Researcher: We have two sequences to work from. The target is a trafficking protein particle complex subunit from Streblomastix strix, possibly just one domain of it: MVGLSSLWIISSSGSLIYKKDFGKVPPLSETDVLIIGSIFFSQHIISKRWSPVPNSTSGFETIETDEFRVQCLLTPTDITFFIVADLDAKNLQLILQKVYEHYSDYVNKNPFYIPGQPIKCPMFDQKIALLQ
The binder is an antibody Fv, with a heavy chain (HC) and a light chain (LC), each numbered sequentially: VH: EVQLQESGPSLVKPSQTLSLTCSVTGDSITSSIWSWIRKFPGNKLEYMGYILSKRFLYYHPSLKSRISITRDTSKNQYYLQLNSVTTEDTATYYCASRAGDVWGAGTTVTVSS VL: DIVLTQSPATLSVTPGDSVSLSCRASQSVRRFLHWYQQKSHESPRLLIKYASQSVSGIPSRFSGSGSGTDFTLSINSVETEDFGMYFCQQLGSSPFTFGGGTKLEIK

Predicted complex (target, then binder):
Amino acid sequence: MVGLSSLWIISSSGSLIYKKDFGKVPPLSETDVLIIGSIFFSQHIISKRWSPVPNSTSGFETIETDEFRVQCLLTPTDITFFIVADLDAKNLQLILQKVYEHYSDYVNKNPFYIPGQPIKCPMFDQKIALLQ
Amino acid sequence: EVQLQESGPSLVKPSQTLSLTCSVTGDSITSSIWSWIRKFPGNKLEYMGYILSKRFLYYHPSLKSRISITRDTSKNQYYLQLNSVTTEDTATYYCASRAGDVWGAGTTVTVSS
Amino acid sequence: DIVLTQSPATLSVTPGDSVSLSCRASQSVRRFLHWYQQKSHESPRLLIKYASQSVSGIPSRFSGSGSGTDFTLSINSVETEDFGMYFCQQLGSSPFTFGGGTKLEIK
């Protein structure tokens, strides 16, 4: 599995609610990720949100730099997901779809989770740690 | 500490190209967003654009036909080029880290014949 | 483009006063709103990021609040070095835009 660097989740209010490092520290700071999120959320990325319709690619965007790739996902509820990975990383969209499924199953459906707050869900952490 | 310094001409004639350099120290330009912002007489600020990579950059729509932002990672510098300038482009030009975390000192450019 | 309207345009105060500066967006920018200070002959300085997040090296008398379309910068007990221009900037939608500024001046 090609190296993932980090995962970031931004709430509908624009707050960072989750961060996971996969062992390679990315050069991106929290501020960089939030700015990229603003760009992705904005009208520059034509206001398309991911639909759970099978085979939909709406709501996804890949950003490539000289040193890393970023896969972005904007959900219908305005939650933004980022994976930062090596340039040769593959299947980032599929990986991010799986992250969203885990979010839905272990965070969104958790009766003790308050939307907009930092994610403190051990089962979600376990599922995210298994990505690679 | 990130530090930014603009350099380039202070006077440009109408219809010519304005070219500015931002020299960055204290951080690498390859891993974040780097911006150009200008301040017109009368305290009006305009966000001109940014560069994240040669394949991912943004230009303000009003400038899109005549602006270019590029970088040279070996020199840790990034550049603004504004073609076909008019007197309305007279402003103080700043480079800035991210969208405005740290600003350069600014360079005043006057466009006049 | 998202228009940011700052009010008042000028605010005259005596050192020691507490003040609030308003920034209103023409549409929601969520929490993606920064505040800057610019004194005469200086570059802008970031004071508050993402509506209310403190910035290292900025005195605690500066604080920010708001979300969506209505934002406030508060300065508790204004000091003489605080006089100058204050700008808000939105990062919620490209193009990123600035407000017209509020001048804080001595009464």
Where does the Fv sit?

Modeller: Mainly on a target helix running from T31 to S42, where the hydrophobic L34, I35, I36 and I39 lie among polar residues such as D32 and S38. Loops around it complete the site: S11 to S15, V25 to L28, and T65 to F68, with the acidic D66 and E67. HC covers the acidic side as well as part of the helix, while LC reaches the helix and the serine-rich loop. All of this is computed, poses and outcomes alike: each verdict comes from a structure prediction model's interface score, not from a laboratory assay.

Researcher: The first round pairs HC D101Y with LC L91K. D101, in CDR-H3, makes only slight contact with the target's T31. L91, in CDR-L3, gives a backbone H-bond to the target's S38. What happens?

Modeller: The pair is far inferior by the score, so the starting design remains the best design so far. Neither new side chain is placed with confidence, so no new contacts can be read. Lysine puts a charge where a nonpolar side chain was, close to the target's I35, which may be part of the trouble, but the two changes are not separated.

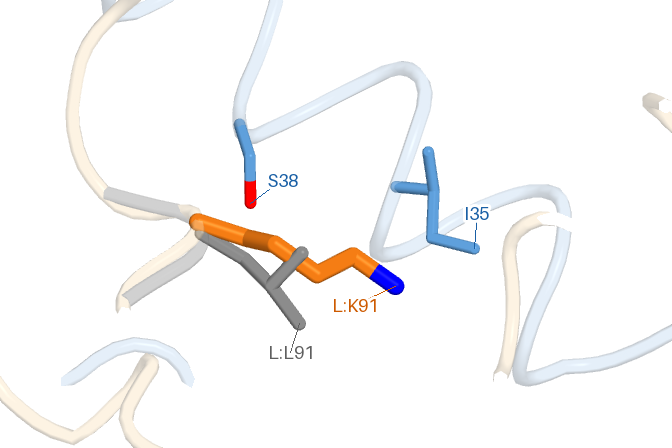
LC L91K laid onto the earlier design's pose, with the old side chain in gray, the new one in orange and the target's I35 and S38 in blue. Throughout, dashed lines are the polar contacts of just the one model drawn; the text goes by what most predictions agree on, which may be fewer bonds.

Researcher: Next is HC S31R, in CDR-H1. The serine rests against the target's P27. Does arginine help or hurt here?

Modeller: It is expected to help, and it becomes the best design so far. R31 now forms a salt bridge with the target's E67 and lies against it. A positive charge beside an acidic residue is the likely reason, and as a lone substitution it earns the credit itself.

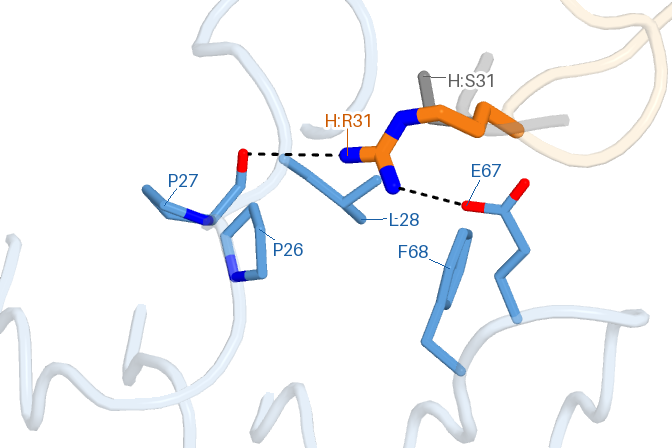
HC S31R beside the target's P26, P27, L28, E67 and F68.

Researcher: On that design, the round changes two LC neighbors, K49Y and Y50M. Framework K49 has slight contact with the target's T31, and Y50, in CDR-L2, packs against L34.

Modeller: Together they are expected to reduce affinity, and the S31R design stands. Y49 does settle against T31, but M50 leaves L34 for G14. On HC, I33 loses its packing on I35 and R98 its packing on T31. The disturbance reaches beyond the edited positions, and this round cannot say which substitution causes it.

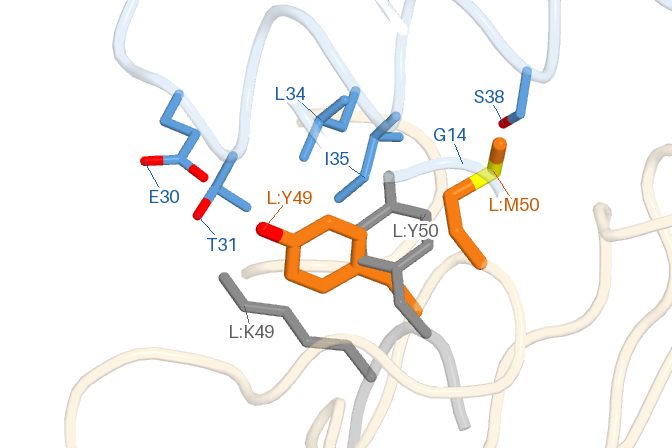
LC Y50M and K49Y near the target's G14, E30, T31, L34, I35 and S38.

Researcher: Now two neighbors in CDR-H3, HC R98S and A99G. R98 has a salt bridge with the target's D32 and packs on T31, while A99 has no steady contact.

Modeller: By the score this pair is superior, and it is carried forward as the best design so far. Yet S98 only grazes I35, and G99 lightly meets T31 and I35. A salt bridge disappears and the prediction still improves, which the contacts don't explain. The credit belongs to the pair.

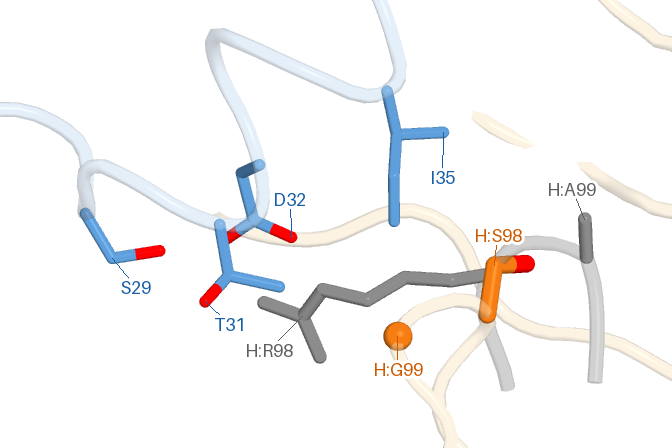
HC R98S and A99G near the target's S29, T31, D32 and I35.

Researcher: The following round joins LC R31Q and F96S. R31, in CDR-L1, packs on the target's S13. F96, in CDR-L3, packs on I35 and I39.

Modeller: Expect this to hurt, and by a large margin; the design is not kept. Q31 actually gains H-bonds, backbone to backbone with S13 and another to S15. S96, though, has no steady contact. Losing a large aromatic side chain from two isoleucines is a plausible cause, but R31Q was changed alongside it.

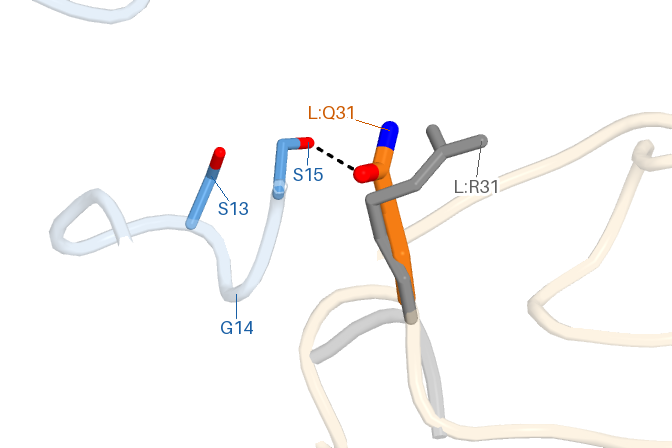
LC R31Q near the target's S13, G14 and S15.

Researcher: What about LC F32M with F96Y? F32, in CDR-L1, packs on the target's G14, L34 and S38; F96 still packs on I35 and I39.

Modeller: That combination is far inferior by the score, and the best design so far is unchanged. M32 keeps only G14, and Y96 has just a slight touch on I39. HC S98 picks up an H-bond to D32, without rescuing the result. Tyrosine's added polar group may suit the isoleucines poorly, though either substitution could be responsible.

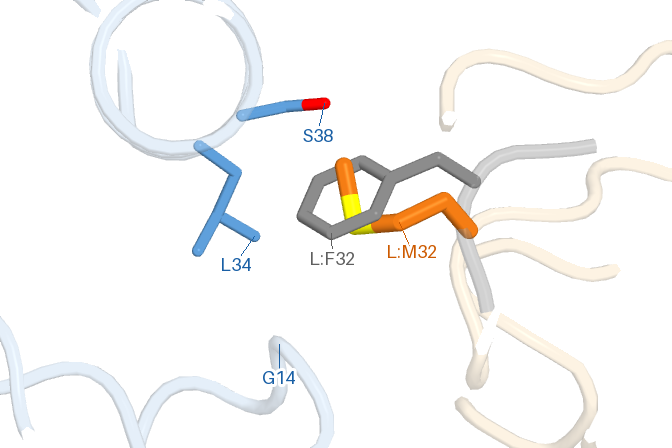
LC F32M near the target's G14, L34 and S38.

Researcher: This round takes HC I33V, in CDR-H1, with LC F32R. I33 packs on the target's I35 and I36, F32 on G14, L34 and S38.

Modeller: Affinity is expected to fall sharply, so the pair is dropped. V33 retains I35 but not I36. R32 makes an H-bond to S38 and packs on F41, yet no longer covers G14 or L34. Exchanging a nonpolar ring for a charge near L34 probably costs something, but valine's smaller size may contribute too.

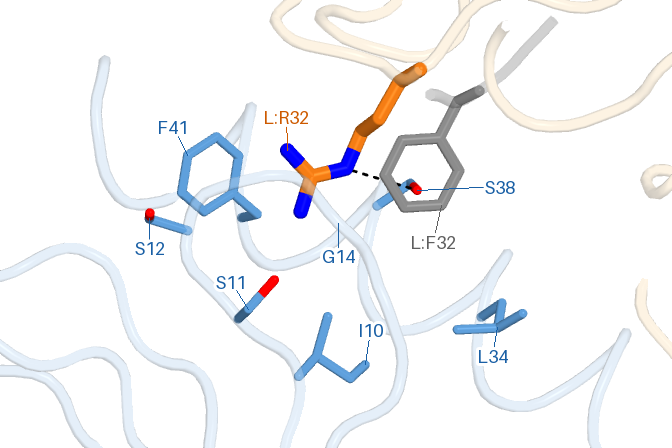
LC F32R near the target's I10, S11, S12, G14, L34, S38 and F41.

Researcher: HC D101E comes alone, in CDR-H3. The aspartate has no steady target contact in the current design.

Modeller: The score barely moves, so the design does not advance. E101 does gain an H-bond to the target's T31 and packs on it, as its longer side chain might allow. Elsewhere, HC T30 loses its packing on D66 and HC S53 its H-bond to the backbone of E64, which may offset the gain.

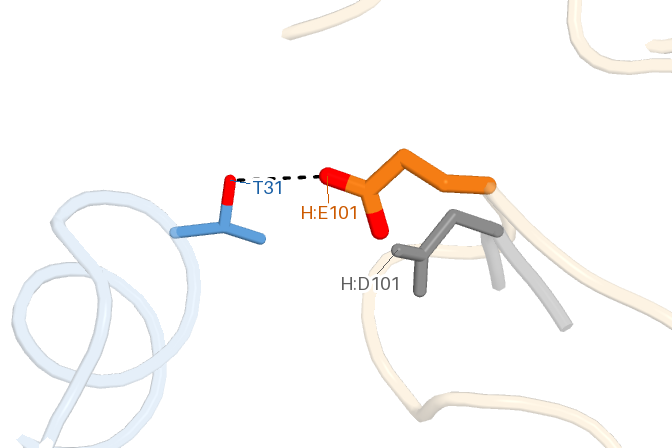
HC D101E beside the target's T31.

Researcher: Then D101E again, now with LC S94P. S94, in CDR-L3, only brushes the target's I39 and S42.

Modeller: The two together are expected to enhance affinity, and they define the new best design so far. E101 has the same contacts with T31 as before, while P94 packs on I39. Since D101E alone is level, the gain seems to depend on S94P, at least with E101 present. Replacing a polar side chain with a nonpolar one beside an isoleucine fits that.

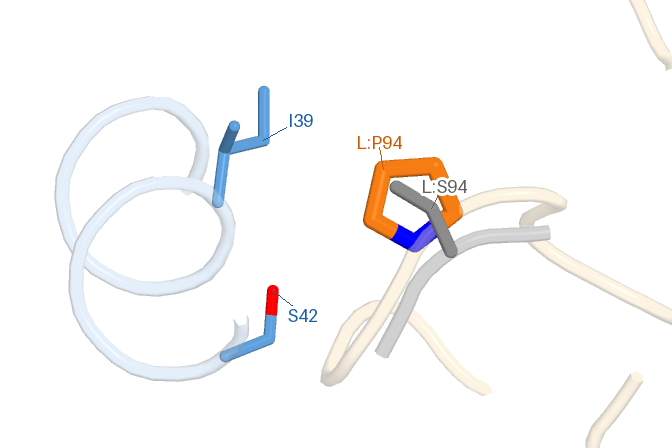
LC S94P near the target's I39 and S42.

Researcher: Here HC R31H is joined by LC F96L. In this design R31 makes an H-bond to the backbone of the target's P26, and F96 packs on I35 and I39.

Modeller: Both changes together are expected to hurt badly, and the previous design stays in front. H31 has only faint contacts with P27, L28, D32 and E67, and L96 has no steady one. Leucine is nonpolar, so if position 96 is to blame, the size or aromaticity of phenylalanine seems to matter as well. The round cannot separate that from the loss of R31.

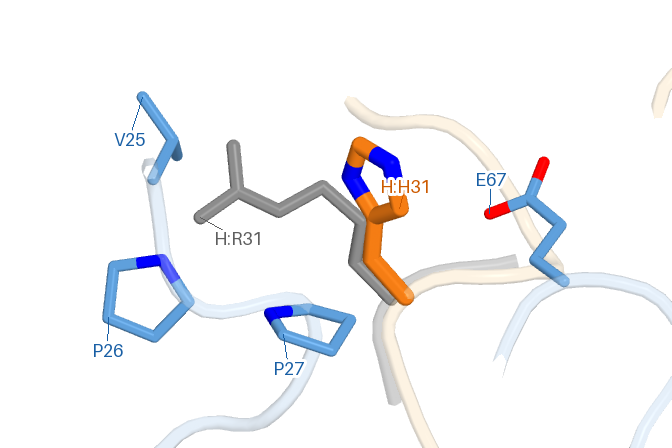
HC R31H near the target's V25, P26, P27 and E67.

Researcher: In HC, I29V and L52F are next. I29, in CDR-H1, has no steady target contact; L52, in CDR-H2, packs on T65.

Modeller: No real change by the score, so neither is adopted. V29 still has no steady contact. F52 spreads over the target's L28, I36, I63, T65 and F68, as a larger aromatic side chain can, but the extra packing brings no predicted benefit.

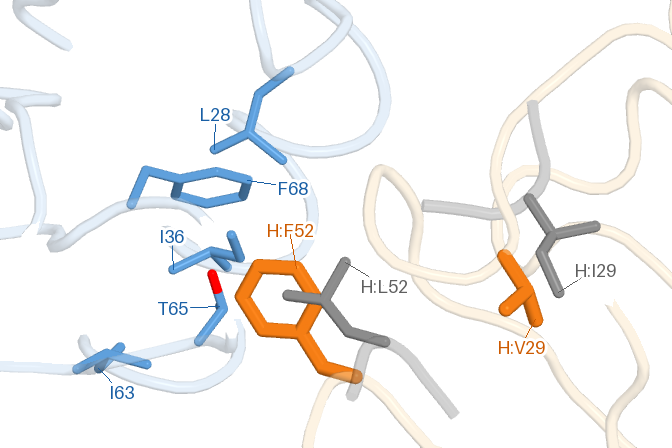
HC L52F and I29V, with the target's L28, I36, I63, T65 and F68.

Researcher: And HC L52F without I29V, starting from the same packing on T65?

Modeller: Again level, and again not carried forward. F52 reaches the same five target residues, and HC R31 also packs on P27. So I29V was not masking a benefit from the phenylalanine; more contact simply doesn't raise the score here.

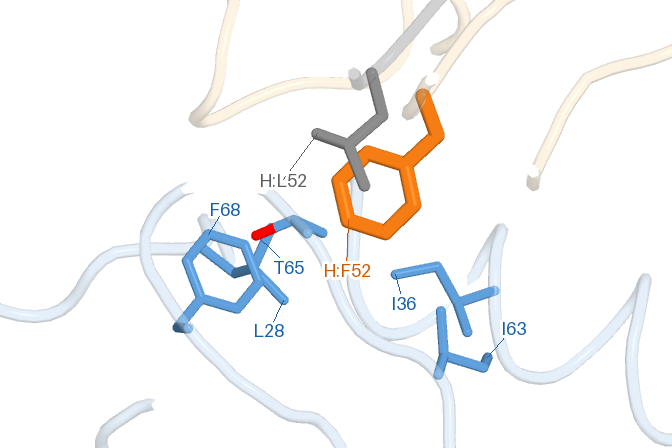
HC L52F near the target's L28, I36, I63, T65 and F68.

Researcher: LC R30F stands alone this time. R30, in CDR-L1, makes an H-bond to the backbone of the target's S12 and packs on S13 and F41.

Modeller: The phenylalanine version is far inferior by the score, and the best design so far holds. F30 still packs on S13 and F41, but the H-bond to S12 is gone, and LC R31 loses G14. With no other substitution involved, the arginine itself appears important, probably for its polar contact with the loop.

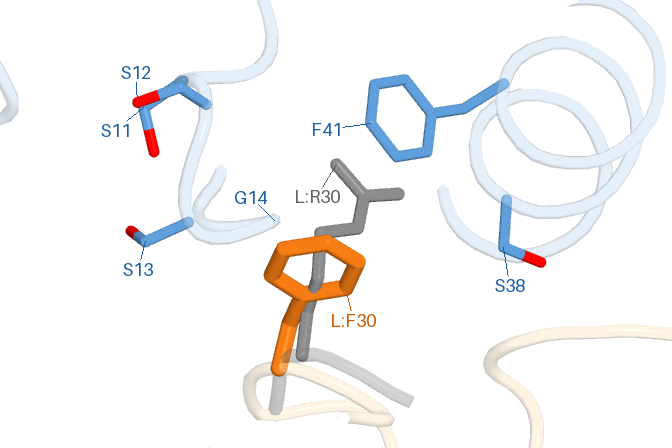
LC R30F near the target's S11, S12, S13, G14, S38 and F41.

Researcher: HC R55K, in CDR-H2, keeps the positive charge. R55 bridges to the target's E64 in the starting design but has no steady contact in the current one.

Modeller: Nothing separates the two by the score, and R55 stays. K55 has no steady contact either. Swapping one positive side chain for another away from any firm contact would be expected to matter little.

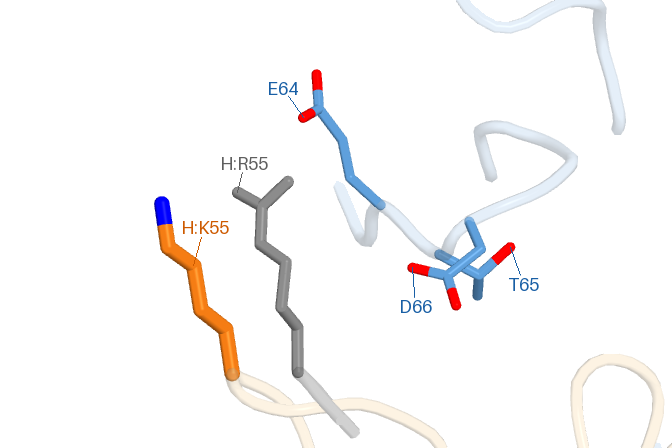
HC R55K near the target's E64, T65 and D66.

Researcher: LC Y50M returns, now without K49Y. Y50 packs on the target's L34.

Modeller: It is neutral, so the tyrosine is retained. M50 also packs on L34, so one nonpolar contact probably stands in for the other. That shifts suspicion for the earlier loss toward K49Y or the pairing, though the surrounding design has changed since then.

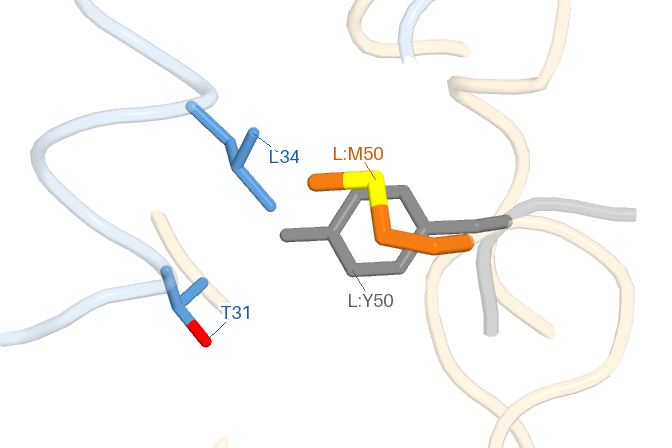
LC Y50M near the target's T31 and L34.

Researcher: Now HC R31N with LC F96Y. R31 has its H-bond to the backbone of P26, and F96 its packing on I35 and I39.

Modeller: Far inferior, by the score, to the design it starts from, which remains the best so far. N31 only skims P27, L28 and D32, and Y96 lightly meets S38 and I39. LC P94 also loses I39. Asparagine is shorter than arginine and uncharged, which may weaken that edge, but F96Y is an equally possible cause.

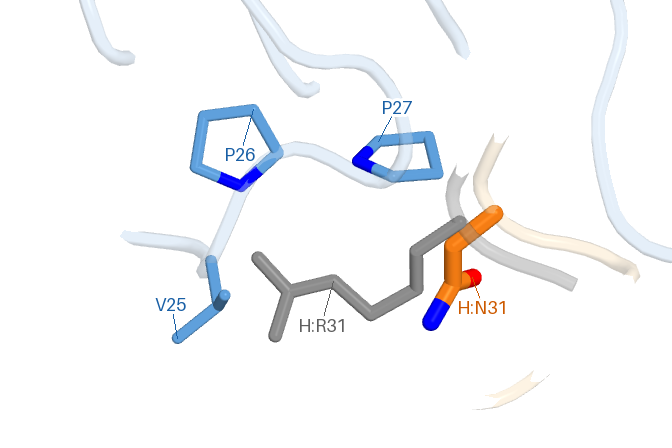
HC R31N near the target's V25, P26 and P27.

Researcher: LC S52T, in CDR-L2, changes a residue with no steady target contact. Does it matter?

Modeller: Not by the score: the result is level and S52 is kept. T52 has no steady contact either, which fits a small change away from the interface.

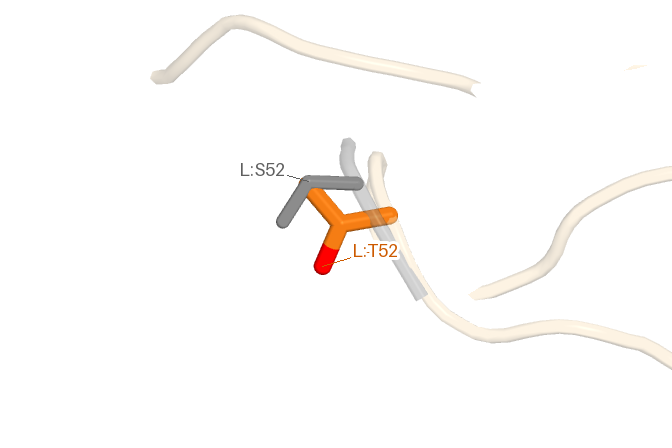
LC S52T, with no target residue close enough to be drawn.

Researcher: With every round told, which design finishes on top?

Modeller: The one carrying HC S31R, R98S, A99G and D101E with LC S94P. It is far superior to the start by the score, and its interface is predicted with confidence. The final sequences: VH: EVQLQESGPSLVKPSQTLSLTCSVTGDSITRSIWSWIRKFPGNKLEYMGYILSKRFLYYHPSLKSRISITRDTSKNQYYLQLNSVTTEDTATYYCASSGGEVWGAGTTVTVSS VL: DIVLTQSPATLSVTPGDSVSLSCRASQSVRRFLHWYQQKSHESPRLLIKYASQSVSGIPSRFSGSGSGTDFTLSINSVETEDFGMYFCQQLGSPPFTFGGGTKLEIK

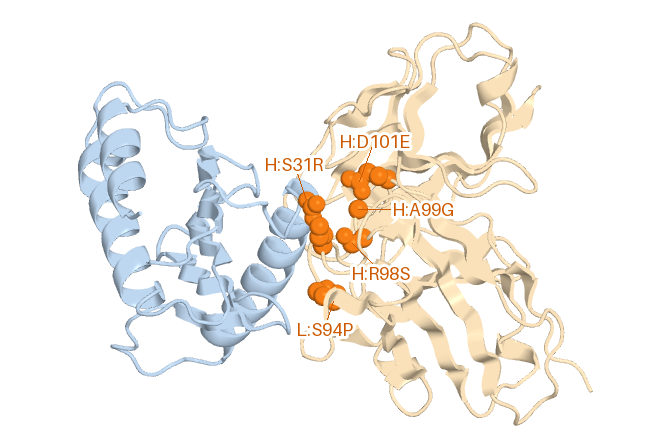
The whole final complex, with the target in pale blue, the binder in pale orange and the side chains that differ from the start as orange spheres.

Researcher: So what does this target want from a binder?

Modeller: The predictions favor a nonpolar, aromatic LC center against the helix. F96 packs on the target's I35 and I39, and serine, tyrosine and leucine there all coincide with large losses, though always beside another substitution. F32, over G14, L34 and S38, shows the same pattern with methionine and arginine, under the same doubt. Proline at LC 94 seems to add useful nonpolar contact with I39.

At the edges, they favor arginine. LC R30 holds the S12 loop, and phenylalanine alone in its place is costly. HC R31 suits the side near P26 and E67: its arrival helps by itself, while histidine and asparagine fare badly only in company with F96 changes.

In CDR-H3, small residues at HC 98 and 99 are favored as a pair, for reasons the contacts leave open. HC E101 is neutral alone, so its contact with T31 is no proof of benefit. HC 52 and 55 and LC 50 and 52 tolerate the changes tried. It seems wise to avoid lysine at LC 91 and tyrosine at LC 49, though neither was tested alone. Above all, a longer list of contacts does not guarantee a better prediction.